The target is a copper-binding protein of the plastocyanin/azurin family from Aliamphritea, possibly a single domain of it. The binder is a helical miniprotein of 86 residues.

Target sequence: MPGKTELSKQVVNNQLPDISRRNWLFRVMQLGGALALPVPLVSLAAQQYKVSIQSFAFVPAQLKVAPGDQITWFNEDIVPHTATAKDHSWDTGIIEPGQQVTVQIPAGAGAEYYCLYHPMMLGSIS

Starting binder: SRANEIRMEAFRPVMKAAQDYARAGGLSLAELSQLAWWARALFVDQELTFEDVRKKMEDAGFKKESVDFLMKQLKKQMKKVEKKLQ

The two are predicted to dock like this:
């Protein structure tokens, strides 16, 4: 097995140290299973993105992401909004004023999304 | 196109001003959401005229002072669009 421990040094956590949690897919999964698991096998860090919802627009309106990445929509407007994929593969649900919702983007997710309450509000991920 | 991007840039300042006005009690949240549709159609889709938007606000029962304020904001941003497109 050539990829010895190189994966184990690739630790991405918002608050956790690097270490072996990323290598446990095939060896220590039962330990990871007993805890509140981070996404284990992302040998590369899952990226975190933010989209502001302000003035009835998604900012940025276009965002490049990879499967497994997370996007957080923060609603800065005084009305509720959603971010809903046009193909319905993902949906934040209702984001109340001042609240935020994080979605992990599924593999093969569609590019375009909109607000269910305000369908003229368009965004895209790629 | 660049012209379409300039028009998109006008929509957000209008909606920011309208939202601030709603926070101050000048619009209901329903009126604010209705305006978003008409402002988009005016600036971005170019499917409505200023007269169309004024009539829609009046027919929906917006207060006269609110109509006057919002029309001023729409015209202010359209003048910027026209200047940038010259």
């Amino acid at each position: 097995m050539p990829g010895k421990t190189e994966l184990s040094k690739q630790v991405v956590n918002n608050q956790l140290p690097d270490i072996s949690r990323r290598n446990w897919l095939f060896r220590v999964m039962q330990l990871g299973g007993a805890l509140a698991l981070p996404v284990p096998l992302v040998s590369l860090a899952a990226q975190q993105y933010k989209v502001s919802i302000q003035s009835f627009a998604f900012v940025p309106a276009q965002l490049k992401v990879a499967p497994g990445d997370q996007i957080t929509w923060f609603n800065e407007d005084i009305v509720p909004h959603t971010a809903t994929a046009k193909d319905h593969s993902w949906d934040t649900g209702i984001i109340e004023p001042g609240q935020q919702v994080t979605v992990q983007i599924p593999a093969g997710a569609g590019a375009e999304y909109y607000c269910l309450y305000h369908p003229m509000m368009l965004g895209s991920i790629s | 196109s660049r012209a379409n991007e300039i028009r998109m840039e006008a929509f957000r300042p209008v909606m920011k001003a309208a939202q601030d006005y709603a926070r101050a009690g000048g619009l209901s949240l329903a009126e604010l959401s209705q305006l978003a549709w008409w402002a988009r159609a005016l600036f971005v889709d170019q499917e409505l005229t200023f007269e169309d938007v004024r009539k829609k606000m009046e027919d929906a029962g917006f207060k006269k002072e609110s109509v006057d304020f919002l029309m001023k904001q729409l015209k202010k941003q359209m003048k910027k669009v026209e200047k940038k497109l010259q």

The target's site consists mostly of loops, bearing S55 and F56, E76 through V79, and Y117 through M120, with A57 and V59 on strands. Binder helices 1 and 2 lie against it. All structures and effects on binding described here are computed estimates, not measurements. Each candidate is made from, and compared with, the best design so far, called the template. Changes always refer to binder residues.

## Candidate 1: F11H+R40H+K84E

On helix 1, F11 rests against target F56. On helix 2, R40 touches target M120 and hydrogen bonds to its backbone, while K84 on helix 4 has no lasting target contact. Introducing these changes is predicted to raise binding, and the candidate becomes the template. H11 hydrogen bonds to the backbone of F56, and H40 touches M120 without the former bond. E84 stays off the interface. The new bond may help, but no change is tested alone.

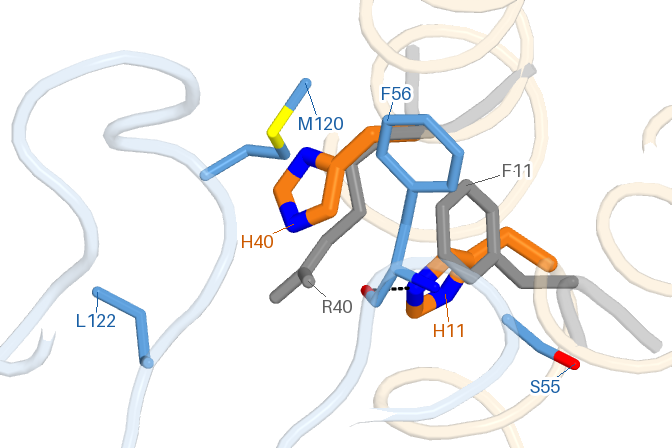
R40H and F11H near target F56 and M120, with old side chains gray, new ones orange and target residues blue. Throughout, dashed lines are the polar contacts of just the one model drawn; the description keeps to bonds found in a majority of the models.

## Candidate 2: H11F+L35F

H11 holds the backbone bond to target F56, and L35 on helix 2 makes no consistent target contact. In the model, this variant performs better than the template and replaces it. The restored F11 lies against F56, so the bond appears dispensable. F35 remains off the interface, and any benefit from it would presumably be indirect.

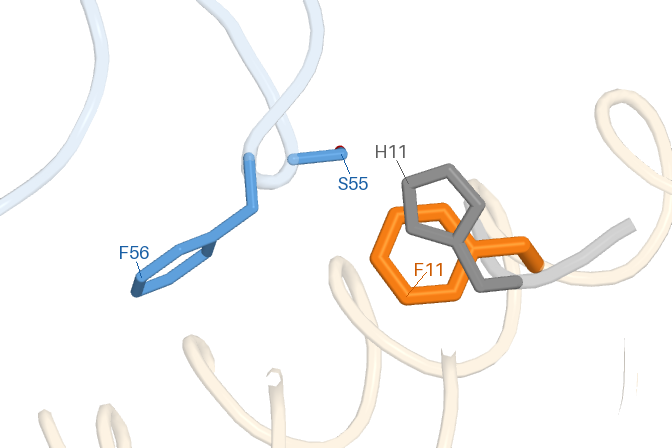
H11F beside target S55 and F56.

## Candidate 3: Q19K+A22L+L32I

On helix 1, Q19 nestles against target D77 and I78, hydrogen bonding to D77 and the I78 backbone, and A22 grazes I78. L32 on helix 2 touches target F56 and I78. The predicted verdict is a severely impaired binder, with no reliable placement on the target. Lysine cannot both donate and accept hydrogen bonds as glutamine does, which may matter, though either other change could contribute.

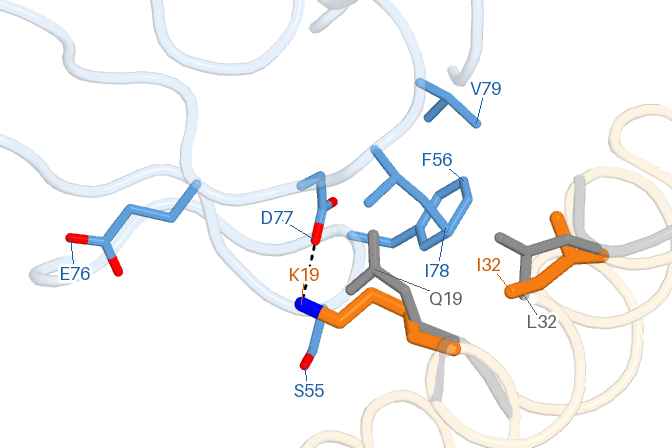
Q19K and L32I near target F56, D77 and I78.

## Candidate 4: F11N+L29F

F11 meets target F56, and L29 on helix 2 covers target I78 and V79. These changes are expected to lower binding. F29 keeps the leucine's partners, but N11 loses steady contact with the target. Lost aromatic packing is a plausible cause, although the bulkier F29 may also fit less well.

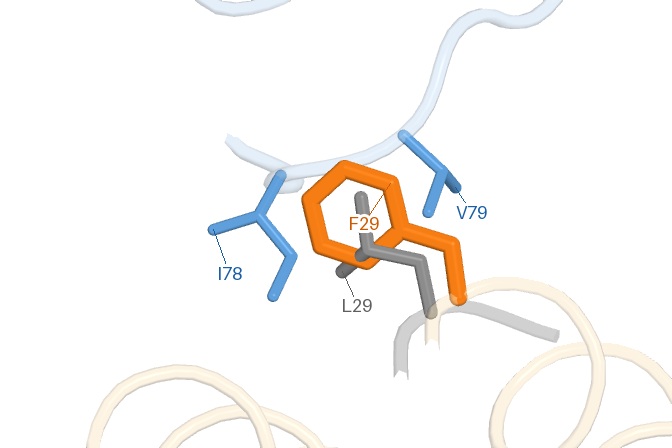
L29F against target I78 and V79.

## Candidate 5: A22K+L29A

A22 only brushes target I78, whereas L29 lies against both I78 and V79. The variant fares worse than the template in the prediction. K22 reaches I78, but A29 falls short of the target, and binder L32 also loses I78. Alanine probably leaves this hydrophobic patch too thinly covered.

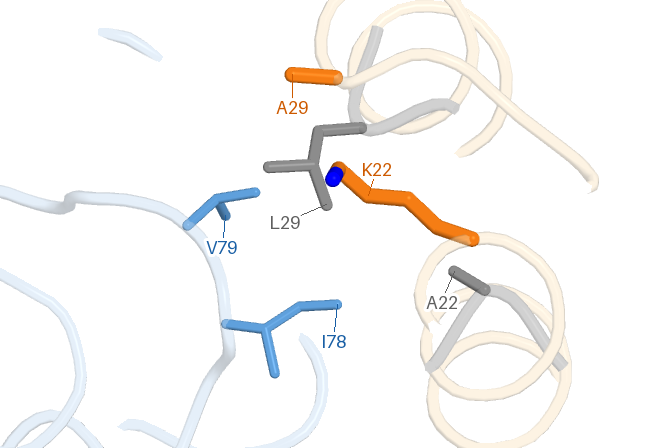
L29A and A22K near target I78 and V79.

## Candidate 6: F11L+A36N

F11 and A36, the latter on helix 2, both touch target F56. The computed result is a greatly weakened binder. L11 has no lasting target contact, while N36 still meets F56. Binder R23 gains a bond to the target E76 backbone, and binder R12 loses target S55. Losing one nonpolar partner and having another turn polar may leave F56 poorly accommodated.

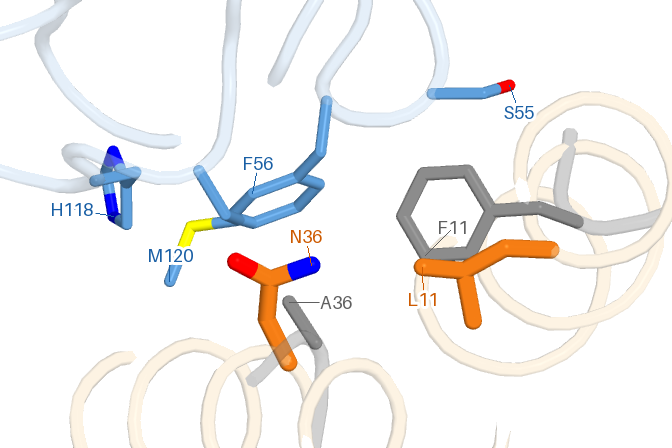
A36N and F11L around target F56.

## Candidate 7: M15D+Q19M+R23Y

Along helix 1, M15 lies over target S55 and F56, Q19 bonds to target D77 and I78, and R23 leans on I78. Introducing this trio is predicted to lower binding sharply, and the model finds no convincing complex. Methionine cannot reproduce the glutamine's bonds, and aspartate would put a charge beside an aromatic ring. Either could be costly.

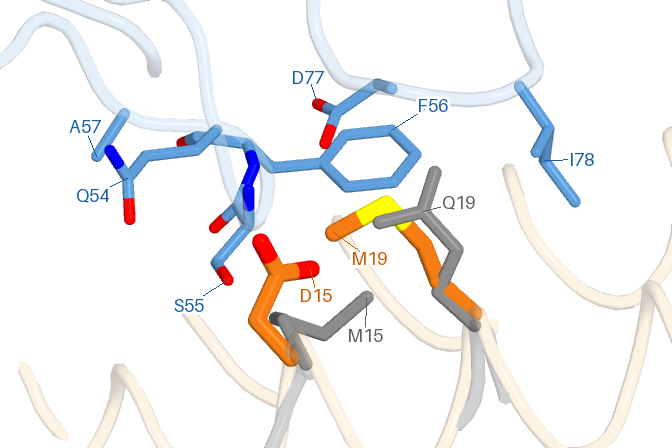
Q19M and M15D near target S55, F56, D77 and I78, with the variant laid onto the template's pose.

## Candidate 8: L29F+L32E

L29 and L32 together cover target F56, I78 and V79. This variant is modelled to perform far worse than the template, and its position is uncertain. Since F29 kept its contacts in candidate 4, suspicion falls on E32, whose carboxylate would sit between hydrophobic side chains.

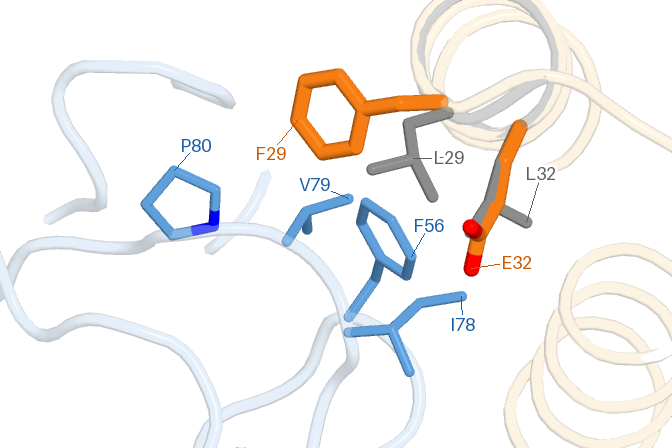
L32E and L29F near target F56, I78 and V79, with the variant superimposed on the template's pose.

## Candidate 9: M15L+R23N+L32M

M15 touches target S55 and F56, R23 touches target I78, and L32 bridges F56 and I78. The prediction is a badly impaired binder without a dependable binding mode. Positions 15 and 32 stay hydrophobic, so their exact shape may matter, or the shorter N23 may fail to cover I78.

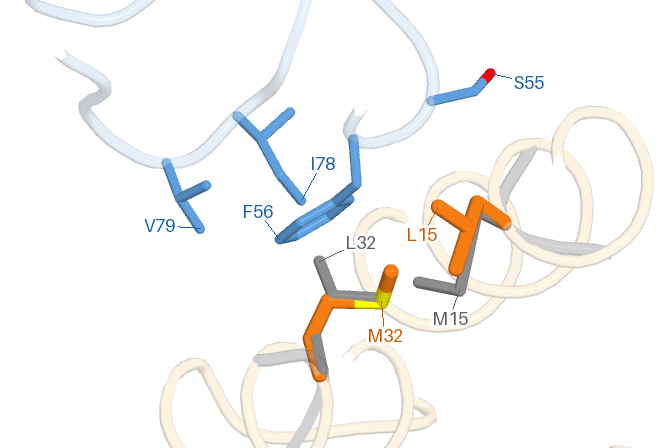
L32M and M15L near target S55, F56 and I78, with the variant placed in the template's pose.

## Candidate 10: Q19I+R23D

Q19 bonds to target D77 and the I78 backbone, and R23 rests on I78. These changes are expected to reduce binding greatly. The model cannot place the variant with confidence. Isoleucine has no side-chain hydrogen bonding groups, and D23 may be repelled by the target's acidic E76 and D77.

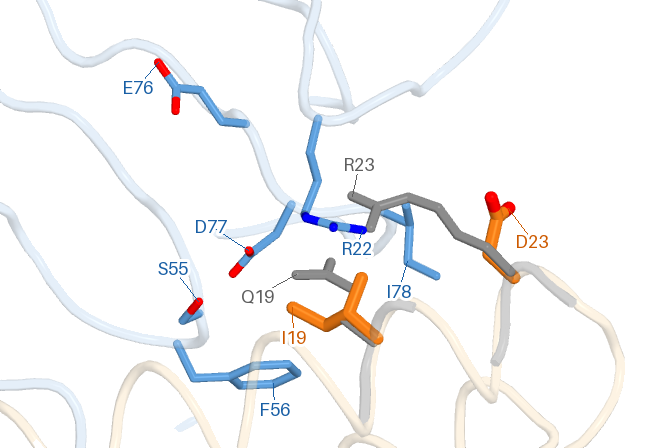
Q19I and R23D near target E76, D77 and I78.

## Candidate 11: R12K+W37E

R12 on helix 1 touches target S55 and A57, and W37 on helix 2 spreads over target H118, P119 and M120. The variant is predicted to outperform the template and takes its place. K12 keeps the arginine's partners, while E37 touches only M120. The contacts do not explain the gain, but the tryptophan's broad coverage appears unnecessary.

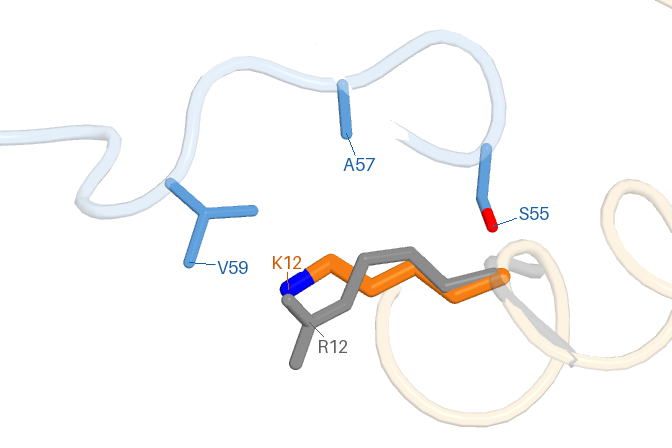
R12K beside target S55, A57 and V59.

## Candidate 12: F11L+A22E+L29D

F11 contacts target F56, A22 skims target I78, and L29 covers I78 and V79. The computed verdict is a much poorer binder, with no trustworthy docked arrangement. The new acidic residues would face a hydrophobic patch next to the target's own carboxylates, a likely penalty. L11 also lost its contact in candidate 6.

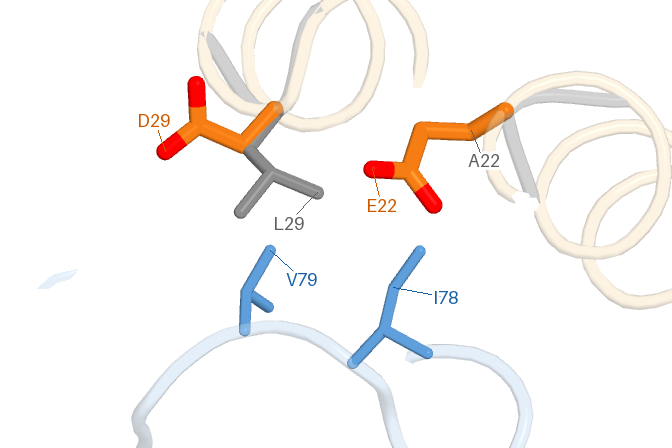
L29D and A22E near target I78 and V79, with the variant overlaid on the template's pose.

## Candidate 13: F11T+A36F

F11 and A36 both adjoin target F56. Introducing this pair is predicted to leave binding about the same, and the template is retained. T11 loses steady contact, while F36 touches target F56, H118, M120 and M121. Elsewhere, binder K12 loses target S55, Q19 loses F56, and H40 loses a bond to the M120 backbone that it makes in the current template. The new ring may offset these losses.

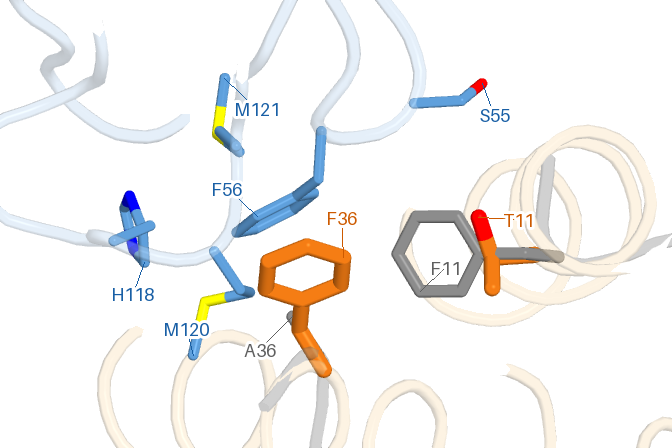
A36F and F11T near target F56, H118, M120 and M121.

## Candidate 14: M15K+Q19H

M15 covers target S55 and F56. Q19 touches F56 as well as its hydrogen bonding partners, target D77 and I78. In the model, this variant performs far worse than the template. H19 preserves the bonds, but binder positions 11, 15 and 19 all lose F56, K15 keeps only S55, and binder K12 loses target S55 and A57. The bonds seem insufficient once helix 1 lets go of F56.

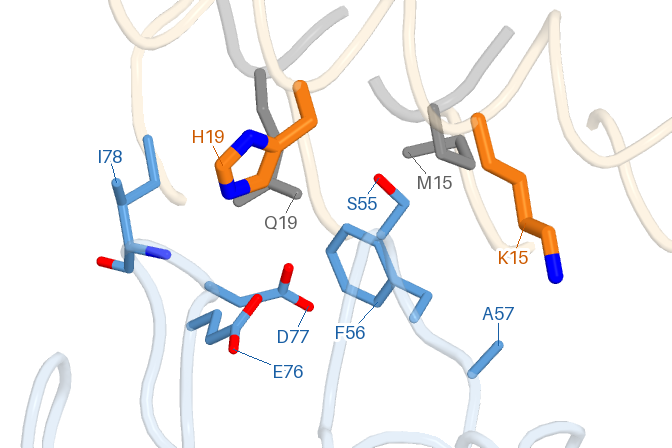
Q19H and M15K near target S55, F56, D77 and I78.

## Candidate 15: M15A+H40W

M15 lies against target S55 and F56, and H40 touches target M120 and bonds to its backbone. The predicted result is an impaired binder. A15 reaches only S55, and W40 touches M120 without the bond. Binder K12 loses target S55 and A57, and Q19 loses F56, although R23 gains a bond to the target E76 backbone. As in candidate 14, replacing M15 coincides with a looser helix 1, suggesting that methionine helps seat it.

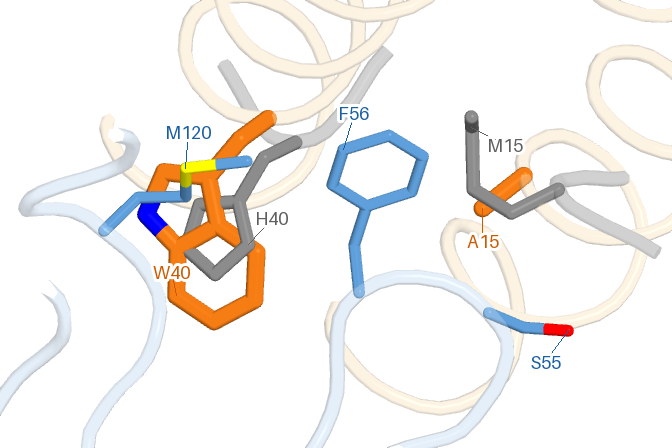
M15A and H40W near target S55, F56 and M120.

## Candidate 16: K12R+H40R

K12 touches target S55 and A57, and H40 contacts target M120 and bonds to its backbone. Restoring the original arginines is predicted to lower binding markedly. Yet R12 keeps both partners and adds target V59, and R40 keeps the contact and bond with M120. The contacts offer no explanation for the decline.

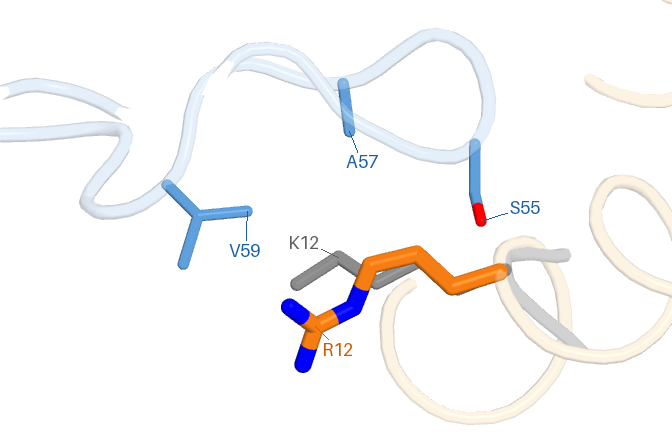
K12R beside target S55, A57 and V59.

## The resulting design

Candidate 11 is the best overall, carrying R12K+L35F+W37E+R40H+K84E relative to the start. It is predicted to bind far better than the starting design, with a confidently modelled interface.

Final binder: SRANEIRMEAFKPVMKAAQDYARAGGLSLAELSQFAEWAHALFVDQELTFEDVRKKMEDAGFKKESVDFLMKQLKKQMKKVEKELQ

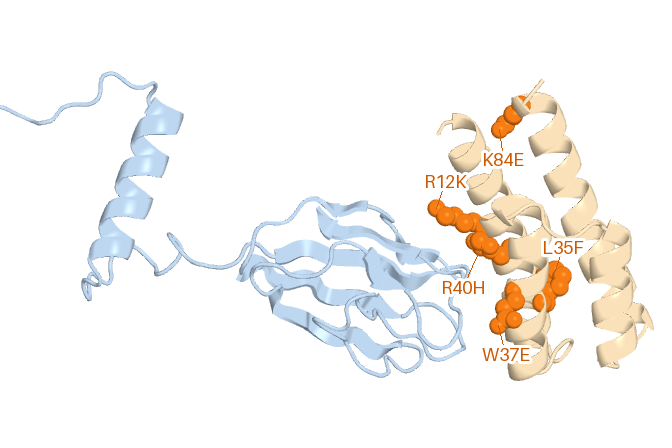
The final complex, with the target pale blue, the binder pale orange and side chains that differ from the start as orange spheres.

The predictions favor nonpolar cover for target F56, I78 and V79, supplied by binder F11, M15, L29, L32 and A36. Aromatic rings keep position 11 in contact, although threonine is tolerated there when phenylalanine occupies position 36. They also favor Q19 for its bonds to target D77 and the I78 backbone, with R23 alongside on I78. Binder S33, never varied, bonds to target H118.

At the edges, the preferred combination is K12 against target S55 and A57, with E37 and H40 against target M120. Changes to avoid, judging from variants that alter several positions together, are acidic residues facing the hydrophobic patch, a small side chain at position 29, replacement of M15, Q19 or L32, and the paired arginines at 12 and 40. Additional contacts alone do not ensure better predicted binding.